His35 of the target sat in a short loop at the centre of the binding site, surrounded by residues from both chains of an antibody Fv. The target was a very-long-chain (3R)-3-hydroxyacyl-CoA dehydratase from Pentapetalae, or possibly one domain of it. The site comprised a helical stretch from Ile29 to Thr34, the loop from His35 to Gly39, and the helical residues Ala42, Glu97 and Pro99.

Target sequence: MPAFSKLYLFAYNSLQAFGWAVSLLAILINFFSTHSLDGAYASAGDLICLLQTVSFLEVIHGALGIVPSGVLFPFMQWGGRTHFVLAIVRQIVEVQELPSVFITFVAWSIAEI

Starting Fv: VH: QVQLQQSGAELVKPGASVKLSCKASGYTFTYYGMYWVKQRPGQGLEWIGEIFLVIDEINFNEKFKSKATLTVDKSSSTAYMQLSSLTSEDSAVYYCTRSGEHPYWGQGTLVTVSA VL: DIQMTQSPASLSVSVGETVTITCRASENIGNFLAWYQQKQGKSPQLLVYAATNLADGVPSRFSGSGSGTQYSLKINSLQSEDFGSYYCQHHSFLTITFGGGTKLEIK

Predicted starting complex, target first:
Amino acid sequence: MPAFSKLYLFAYNSLQAFGWAVSLLAILINFFSTHSLDGAYASAGDLICLLQTVSFLEVIHGALGIVPSGVLFPFMQWGGRTHFVLAIVRQIVEVQELPSVFITFVAWSIAEI
Amino acid sequence: QVQLQQSGAELVKPGASVKLSCKASGYTFTYYGMYWVKQRPGQGLEWIGEIFLVIDEINFNEKFKSKATLTVDKSSSTAYMQLSSLTSEDSAVYYCTRSGEHPYWGQGTLVTVSA
Amino acid sequence: DIQMTQSPASLSVSVGETVTITCRASENIGNFLAWYQQKQGKSPQLLVYAATNLADGVPSRFSGSGSGTQYSLKINSLQSEDFGSYYCQHHSFLTITFGGGTKLEIK
Repeated sequence: MPAFSKLYLFAYNSLQAFGWAVSLLAILINFFSTHSLDGAYASAGDLICLLQTVSFLEVIHGALGIVPSGVLFPFMQWGGRTHFVLAIVRQIVEVQELPSVFITFVAWSIAEI
Repeated sequence: QVQLQQSGAELVKPGASVKLSCKASGYTFTYYGMYWVKQRPGQGLEWIGEIFLVIDEINFNEKFKSKATLTVDKSSSTAYMQLSSLTSEDSAVYYCTRSGEHPYWGQGTLVTVSA
Repeated sequence: DIQMTQSPASLSVSVGETVTITCRASENIGNFLAWYQQKQGKSPQLLVYAATNLADGVPSRFSGSGSGTQYSLKINSLQSEDFGSYYCQHHSFLTITFGGGTKLEIK
């Protein structure tokens, strides 16, 4: 049982890290190919929305006790970031092109790898 | 409302130099690249070179590397291109263009090189 | 350097016809390709960016397609205001390359 949970967590974390690495690469390729900050959401926004939504599983991992994170802090972090990306950035095209979205997506991608 | 306002037409003699300006407004100047394009009458578009302001990198088309010099004044959001040792082959319309997902073009500056 | 081969060089067509202009790159350009329309005496105007996305205010009769090394601009139901020159453009981290252009004349 403990070995299965460790294998699952390794697979989950590896898949997440790979997804965030792909998002960072897409953002950087766009930056160097268009010479601008305004394409971060266009290049990686859908993938980041998916990665951020799926990261709710980390709240569940804490609730099931297979990680020592608890529930409250993971849920607050997930909720805040998901609200930002799904309710604000995804919904408002003018926001998608802001430098703050570029910086945020780069920072999230680096942190999750 | 992104605007690129280019300087007025130039009539110059062979062997002289000319400095063209491109004043940017409606966006944050230092977050984009600015590149220049040449178009001779009845001909296509040729890229001259670009300043990528985020990292202060300048890249040229090799054809224009000894002909053109690119500079900027960040405080006035103005890009400049100096063309040196002018010949009749340099007679063209020159455009400045802001890079990005949605490139924006200036109105063009006509340079006429005539003895 | 990346070379962009644009064809045809010129077309003469009637209003209402459908035209396709192609642009072939010497290597994979990753959909970093734009299409421009240039009318006589005017600066180029963006039609399509990122190979397939219509710029704001561009009529839906224009469409971009392609991937890798081959890209196309299609104009359905040609209108009299569509005449002019058309250019493809690729922007890489080092260079910018234009296609040779296509002059569209309306009979």

Residues are numbered sequentially along each chain, not by an antibody scheme. All structures and changes in binding described here were computed, and none was measured. Each variant was built on and compared with the best design so far, called the incumbent.

## Variant 1: heavy-chain Y31M/Y32L

In CDR-H1, Tyr31 had rested on target Leu37 and Pro99, and Tyr32 on target Ser36 and Asp38. Replacing both was predicted to destabilize the complex severely, and the starting design was kept. The variant could not be placed reliably on the target, so neither its contacts nor each swap's share of the loss could be established.

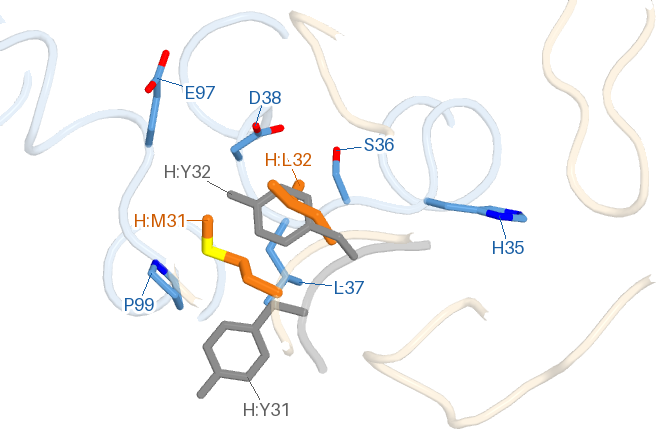
Heavy-chain Y31M/Y32L near target Ser36, Leu37, Asp38 and Pro99, with old side chains gray, new ones orange and target residues blue. Here and below, any dashes link polar atoms that lie close in one sampled model; some don't hold up in repeat predictions, and the text doesn't count them.

## Variant 2: heavy-chain E101Q/H102R

Glu101 in CDR-H3 had hydrogen-bonded to target Asn30 and, through its backbone, to Asp38, whose negative charge lay close to its own. His102 had only grazed target Glu97. Predicted affinity rose, and the variant became the incumbent.

Gln101 kept those bonds and added one to target Thr34, while Arg102 formed a salt bridge with Glu97. Relieving repulsion and supplying a countercharge both plausibly suited this acidic patch, although their contributions were not separated.

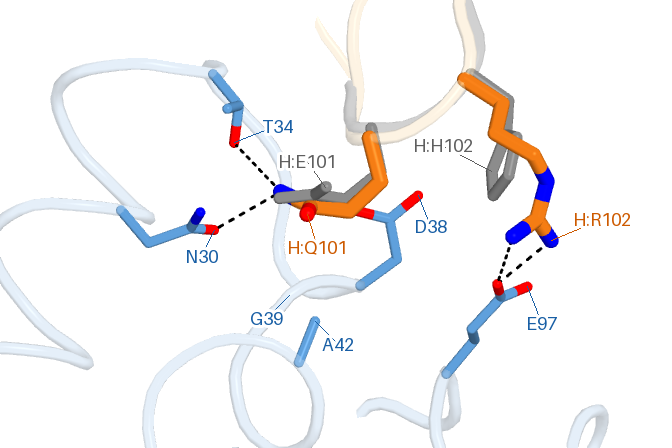
Heavy-chain E101Q/H102R with target Asn30, Thr34, Asp38 and Glu97.

## Variant 3: heavy-chain V54F

Val54 in CDR-H2 had lain against target Phe31 and Leu37. With phenylalanine there, the modelled interface improved, and the swap was carried forward.

Phe54 touched the same pair, and heavy-chain Ile55 now reached Phe31, although heavy-chain Tyr31 lost Leu37 and light-chain His91 lost Thr34. The larger ring probably covered this hydrophobic patch more fully.

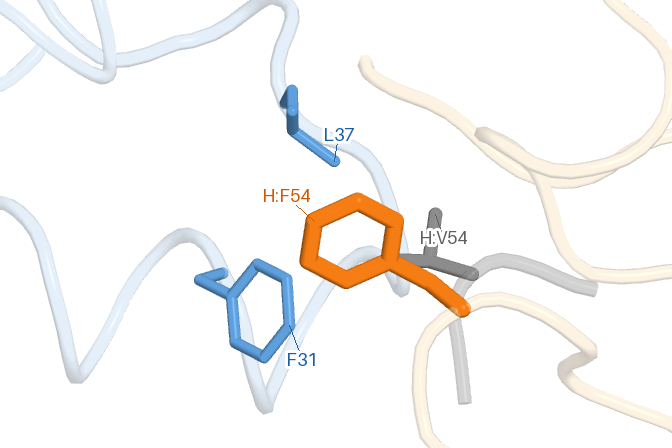
Heavy-chain V54F beside target Phe31 and Leu37.

## Variant 4: heavy-chain F54Y

This swap added a hydroxyl to the ring lying on target Phe31 and Leu37. Predicted affinity was essentially unchanged, and Phe54 stayed. Tyrosine made the same contacts without a new hydrogen bond, suggesting that the ring was what mattered.

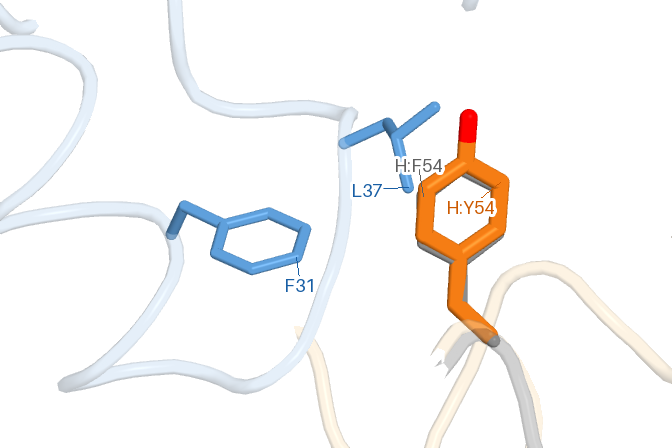
Heavy-chain F54Y beside target Phe31 and Leu37.

## Variant 5: light-chain F32L

Phe32 in CDR-L1 had spanned target Ile29, Asn30, Ser33 and Thr34. Leucine came out behind in the prediction and was dropped. It reached only Ser33, and renewed contact between heavy-chain Tyr31 and target Leu37 did not compensate. A broad, flat side chain seemed better suited to covering the helix surface.

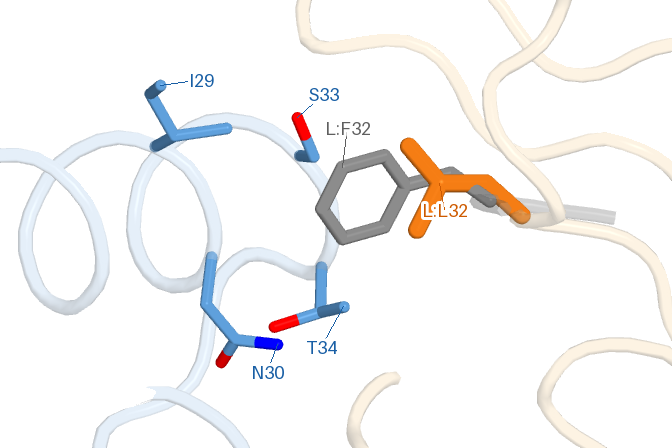
Light-chain F32L against target Ile29, Asn30, Ser33 and Thr34.

## Variant 6: heavy-chain Y31V, light-chain L94Y

In the incumbent, heavy-chain Tyr31 touched only target Pro99, and light-chain Leu94 in CDR-L3 had no persistent target contact. The pair of swaps was expected to enhance affinity, and both were adopted.

Val31 settled against target Leu37 instead, a reasonable match of aliphatic side chains, while Tyr94 also made no lasting contact. An indirect effect of Tyr94 remained possible, so the gain could not be assigned to either swap.

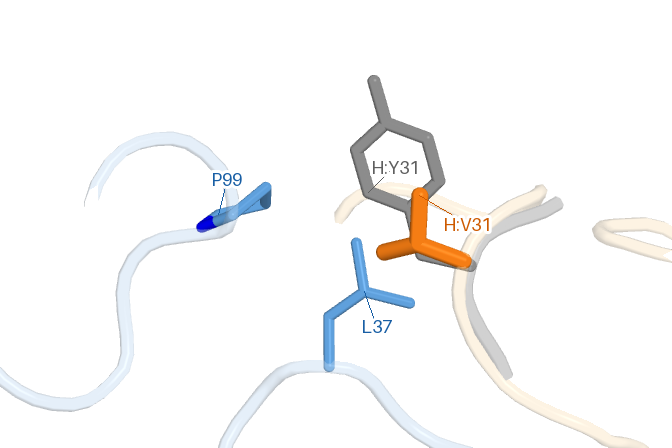
Heavy-chain Y31V with target Leu37 and Pro99.

## Variant 7: heavy-chain E57S

Glu57 in CDR-H2 had formed a hydrogen bond with target His35. Shortening it to serine left the prediction about level, and the incumbent stood. Ser57 had no stable target contact, and light-chain Phe93 lost its contact with target Ile29. The glutamate's bond was apparently dispensable, perhaps because His35 had other partners.

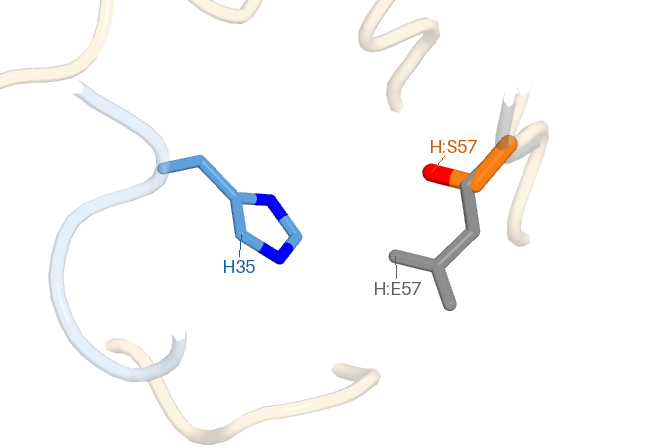
Heavy-chain E57S near target His35.

## Variant 8: heavy-chain F52I/Q101K

Phe52 in CDR-H2 had contacted target Phe31 and His35. Gln101 had bonded to target Asn30 and Asp38 and lain against Asp38 and Gly39. Predicted affinity fell sharply, and both swaps were discarded.

Ile52 retained only His35. Lys101 kept the backbone bond to Asp38 and formed a salt bridge with Glu97, but gave up its other contacts, while light-chain Phe32 and Phe93 both lost Ile29. The new charge pair evidently did not offset the lost packing, though neither swap could be blamed alone.

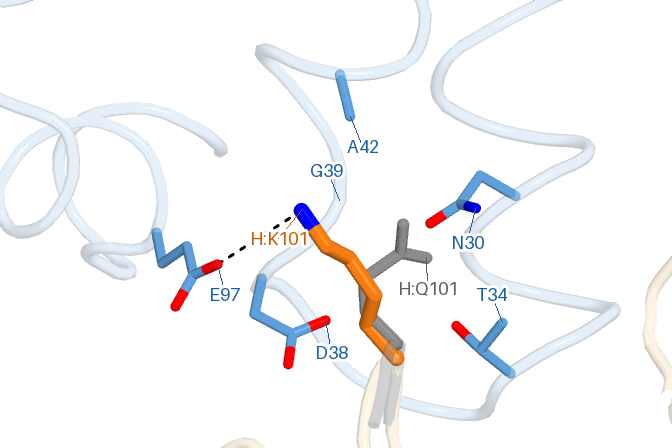
Heavy-chain Q101K with target Asn30, Asp38, Gly39 and Glu97.

## Variant 9: heavy-chain Y32F/G100R

Tyr32 had lain against target Ser36 and Asp38 and hydrogen-bonded to the latter. Gly100 in CDR-H3 had shared a backbone-to-backbone bond with target Thr34. The modelled interface deteriorated, so the incumbent was retained.

The Fv shifted on the target, leaving heavy-chain Phe32 against Glu97 and the Arg100 backbone bonded to Asp38. Heavy-chain Gly33 and Glu50 lost their hydrogen bonds to His35. Either removing the hydroxyl or adding bulk at a closely fitted glycine might have caused the shift.

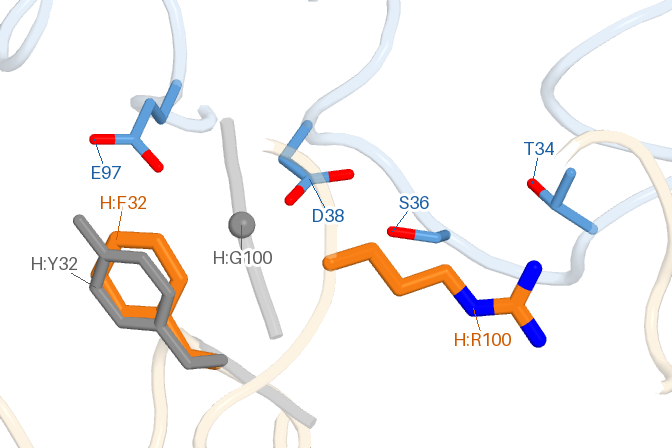
Heavy-chain Y32F/G100R with target Thr34, Ser36, Asp38 and Glu97, the old binder laid onto the new pose.

## Variant 10: heavy-chain F54V

Phe54, in contact with target Phe31 and Leu37, was returned to valine. The reversion was expected to reduce affinity and was not kept. Valine still touched both residues, but heavy-chain Ile55 lost Phe31 and light-chain Phe93 lost Ile29. This mirrored variant 3 and supported a preference for an aromatic ring here.

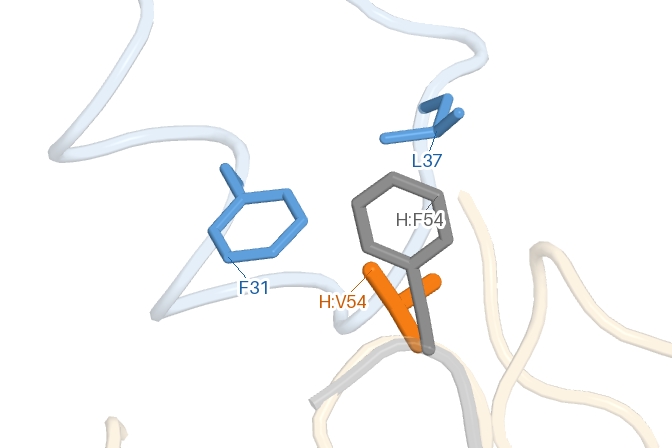
Heavy-chain F54V beside target Phe31 and Leu37.

## Variant 11: heavy-chain Q101P

Gln101 had supplied a hydrogen bond to target Asn30, a backbone bond to Asp38, and packing against Asp38 and Gly39. Proline made little difference to predicted affinity, and glutamine remained.

Pro101 lost the bonds but lay against Thr34 and Asp38. Heavy-chain Val31 gained a backbone bond to Leu37 and contact with Pro99, and heavy-chain Phe52 reached Ser36. These gains may have balanced the losses, and avoiding a negative charge at position 101 may have mattered more than any particular bond.

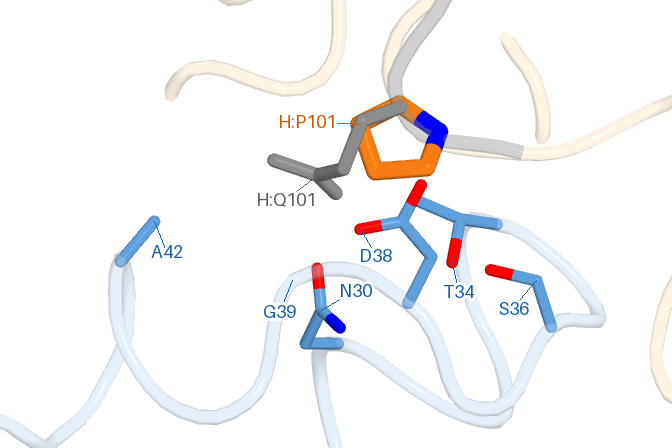
Heavy-chain Q101P with target Asn30, Thr34, Asp38 and Gly39.

## Variant 12: heavy-chain F54Y

Tyrosine again replaced the phenylalanine on target Phe31 and Leu37, now alongside heavy-chain Val31 and light-chain Tyr94. The variant came out neither ahead nor behind in the prediction and was not adopted. The contacts were the same, and the hydroxyl again appeared to add nothing.

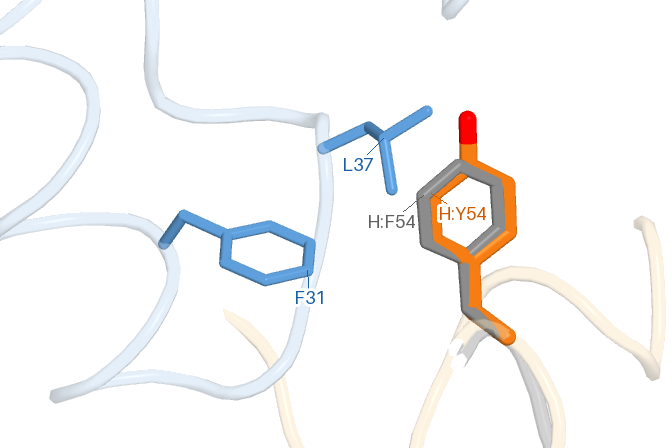
Heavy-chain F54Y with target Phe31 and Leu37.

## Variant 13: heavy-chain S99L, light-chain F93L

Heavy-chain Ser99 in CDR-H3 had hydrogen-bonded to the backbone of target Thr34 and His35. Light-chain Phe93 in CDR-L3 had covered target Ile29, Phe32 and Ser33, with a backbone bond to His35. Together the swaps were predicted to destabilize the complex greatly, and they were rejected.

Leu99 made no sustained contact, and Leu93 kept only target Phe32. The bonds from heavy-chain Gly100 to Thr34 and Gln101 to Asn30 also disappeared, suggesting that CDR-H3 had been unseated.

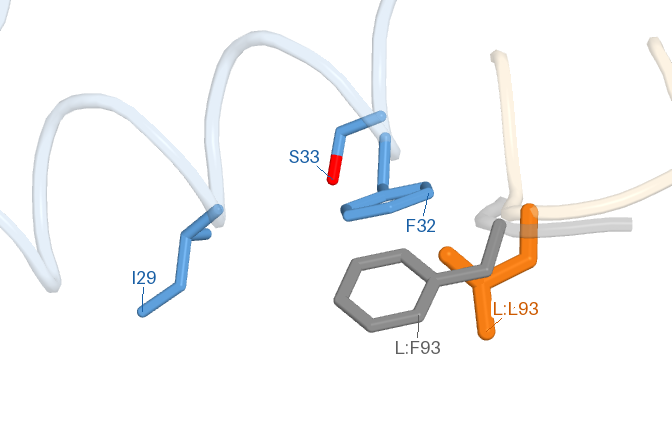
Light-chain F93L against target Ile29, Phe32 and Ser33.

## Variant 14: heavy-chain E50F, light-chain F93L

Heavy-chain Glu50 in CDR-H2 had both touched and hydrogen-bonded to target His35, while light-chain Phe93 had lain along target Ile29, Phe32 and Ser33. Predicted affinity fell, leaving the incumbent in place.

Phe50 touched His35 without the bond, and Leu93 kept target Phe32 and its backbone bond to His35. Heavy-chain Tyr35 gained bonds to Thr34 and His35, but heavy-chain Gly100 lost its bond to Thr34 and Gln101 its bond to Asn30. Both the missing carboxylate and the reduced helix coverage could have contributed.

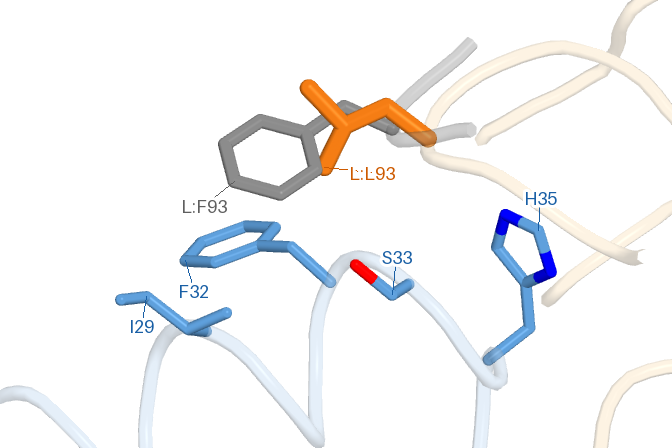
Light-chain F93L with target Ile29, Phe32, Ser33 and His35.

## Variant 15: heavy-chain S99L

Ser99, which had touched target His35 and bonded to the backbone there and at Thr34, was now replaced alone. The variant came out far behind in the prediction and was set aside.

Leu99 again had no lasting contact, and the same heavy-chain Gly100 and Gln101 bonds were lost as in variant 13. This swap was therefore sufficient for a large predicted loss. Leucine has no hydroxyl to offer the target backbone and was probably too bulky for the space.

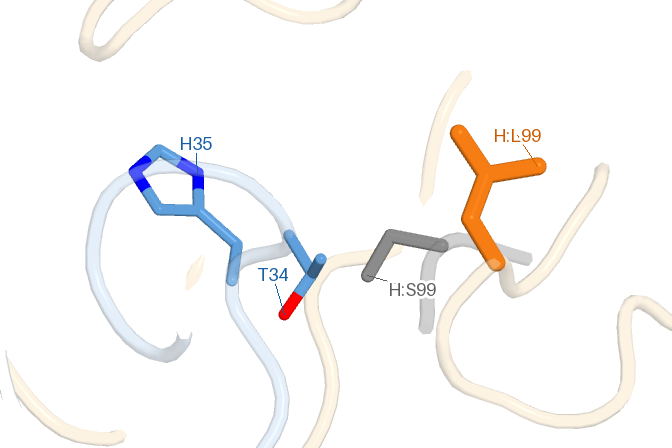
Heavy-chain S99L beside target Thr34 and His35.

## Variant 16: heavy-chain F54V, light-chain F93Y

Heavy-chain Phe54 had covered target Phe31 and Leu37, and light-chain Phe93 had covered target Ile29, Phe32 and Ser33. The modelled interface deteriorated, and neither swap was retained.

Val54 touched only Phe31, which heavy-chain Ile55 no longer reached. Tyr93 kept target Phe32 and the backbone bond to His35 but lost Ile29 and Ser33. Because F54V alone had already lowered predicted affinity, the effect of F93Y remained uncertain.

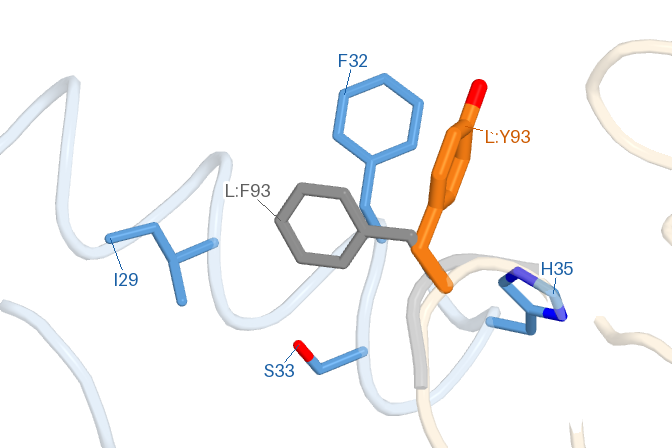
Light-chain F93Y with target Ile29, Phe32, Ser33 and His35.

## Final design and target preferences

The best design was variant 6, carrying heavy-chain Y31V/V54F/E101Q/H102R and light-chain L94Y. It came out far ahead of the start in the prediction, with moderate confidence in the modelled interface.

Final Fv: VH: QVQLQQSGAELVKPGASVKLSCKASGYTFTVYGMYWVKQRPGQGLEWIGEIFLFIDEINFNEKFKSKATLTVDKSSSTAYMQLSSLTSEDSAVYYCTRSGQRPYWGQGTLVTVSA VL: DIQMTQSPASLSVSVGETVTITCRASENIGNFLAWYQQKQGKSPQLLVYAATNLADGVPSRFSGSGSGTQYSLKINSLQSEDFGSYYCQHHSFYTITFGGGTKLEIK

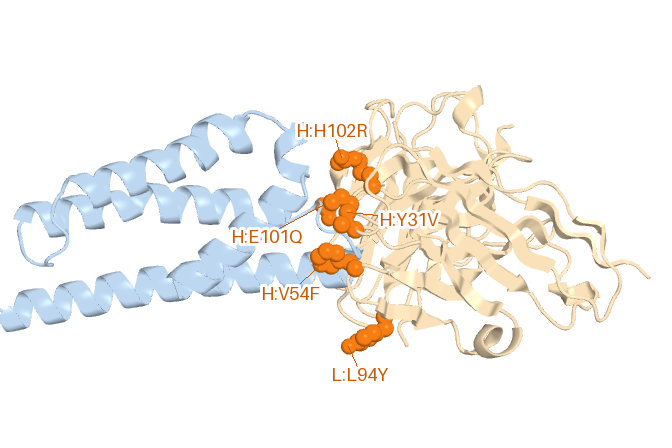
The final complex, with the target pale blue, the binder pale orange and side chains that differ from the start as orange spheres.

The predictions favored a close polar fit around target Thr34 and His35, made by heavy-chain Gly33, Glu50, Gly100 and the small, hydroxyl-bearing Ser99, with Glu57 dispensable. Around this core they favored aromatic cover: phenylalanine or tyrosine at heavy-chain 54 over target Phe31 and Leu37, and light-chain Phe32 along the helix. Heavy-chain Tyr32 and Phe52 and light-chain Phe93 also appeared worth keeping, although they were changed only in combination. Facing target Asp38 and Glu97, the favored pairing was a neutral heavy-chain residue 101, glutamine or proline, with Arg102.

The clearest things to avoid were leucine at heavy-chain 99 and smaller aliphatic replacements for the rings at heavy-chain 54 and light-chain 32. Paired swaps also argued, less directly, against bulky side chains at heavy-chain 50 or 100 and against trading packing for an extra salt bridge.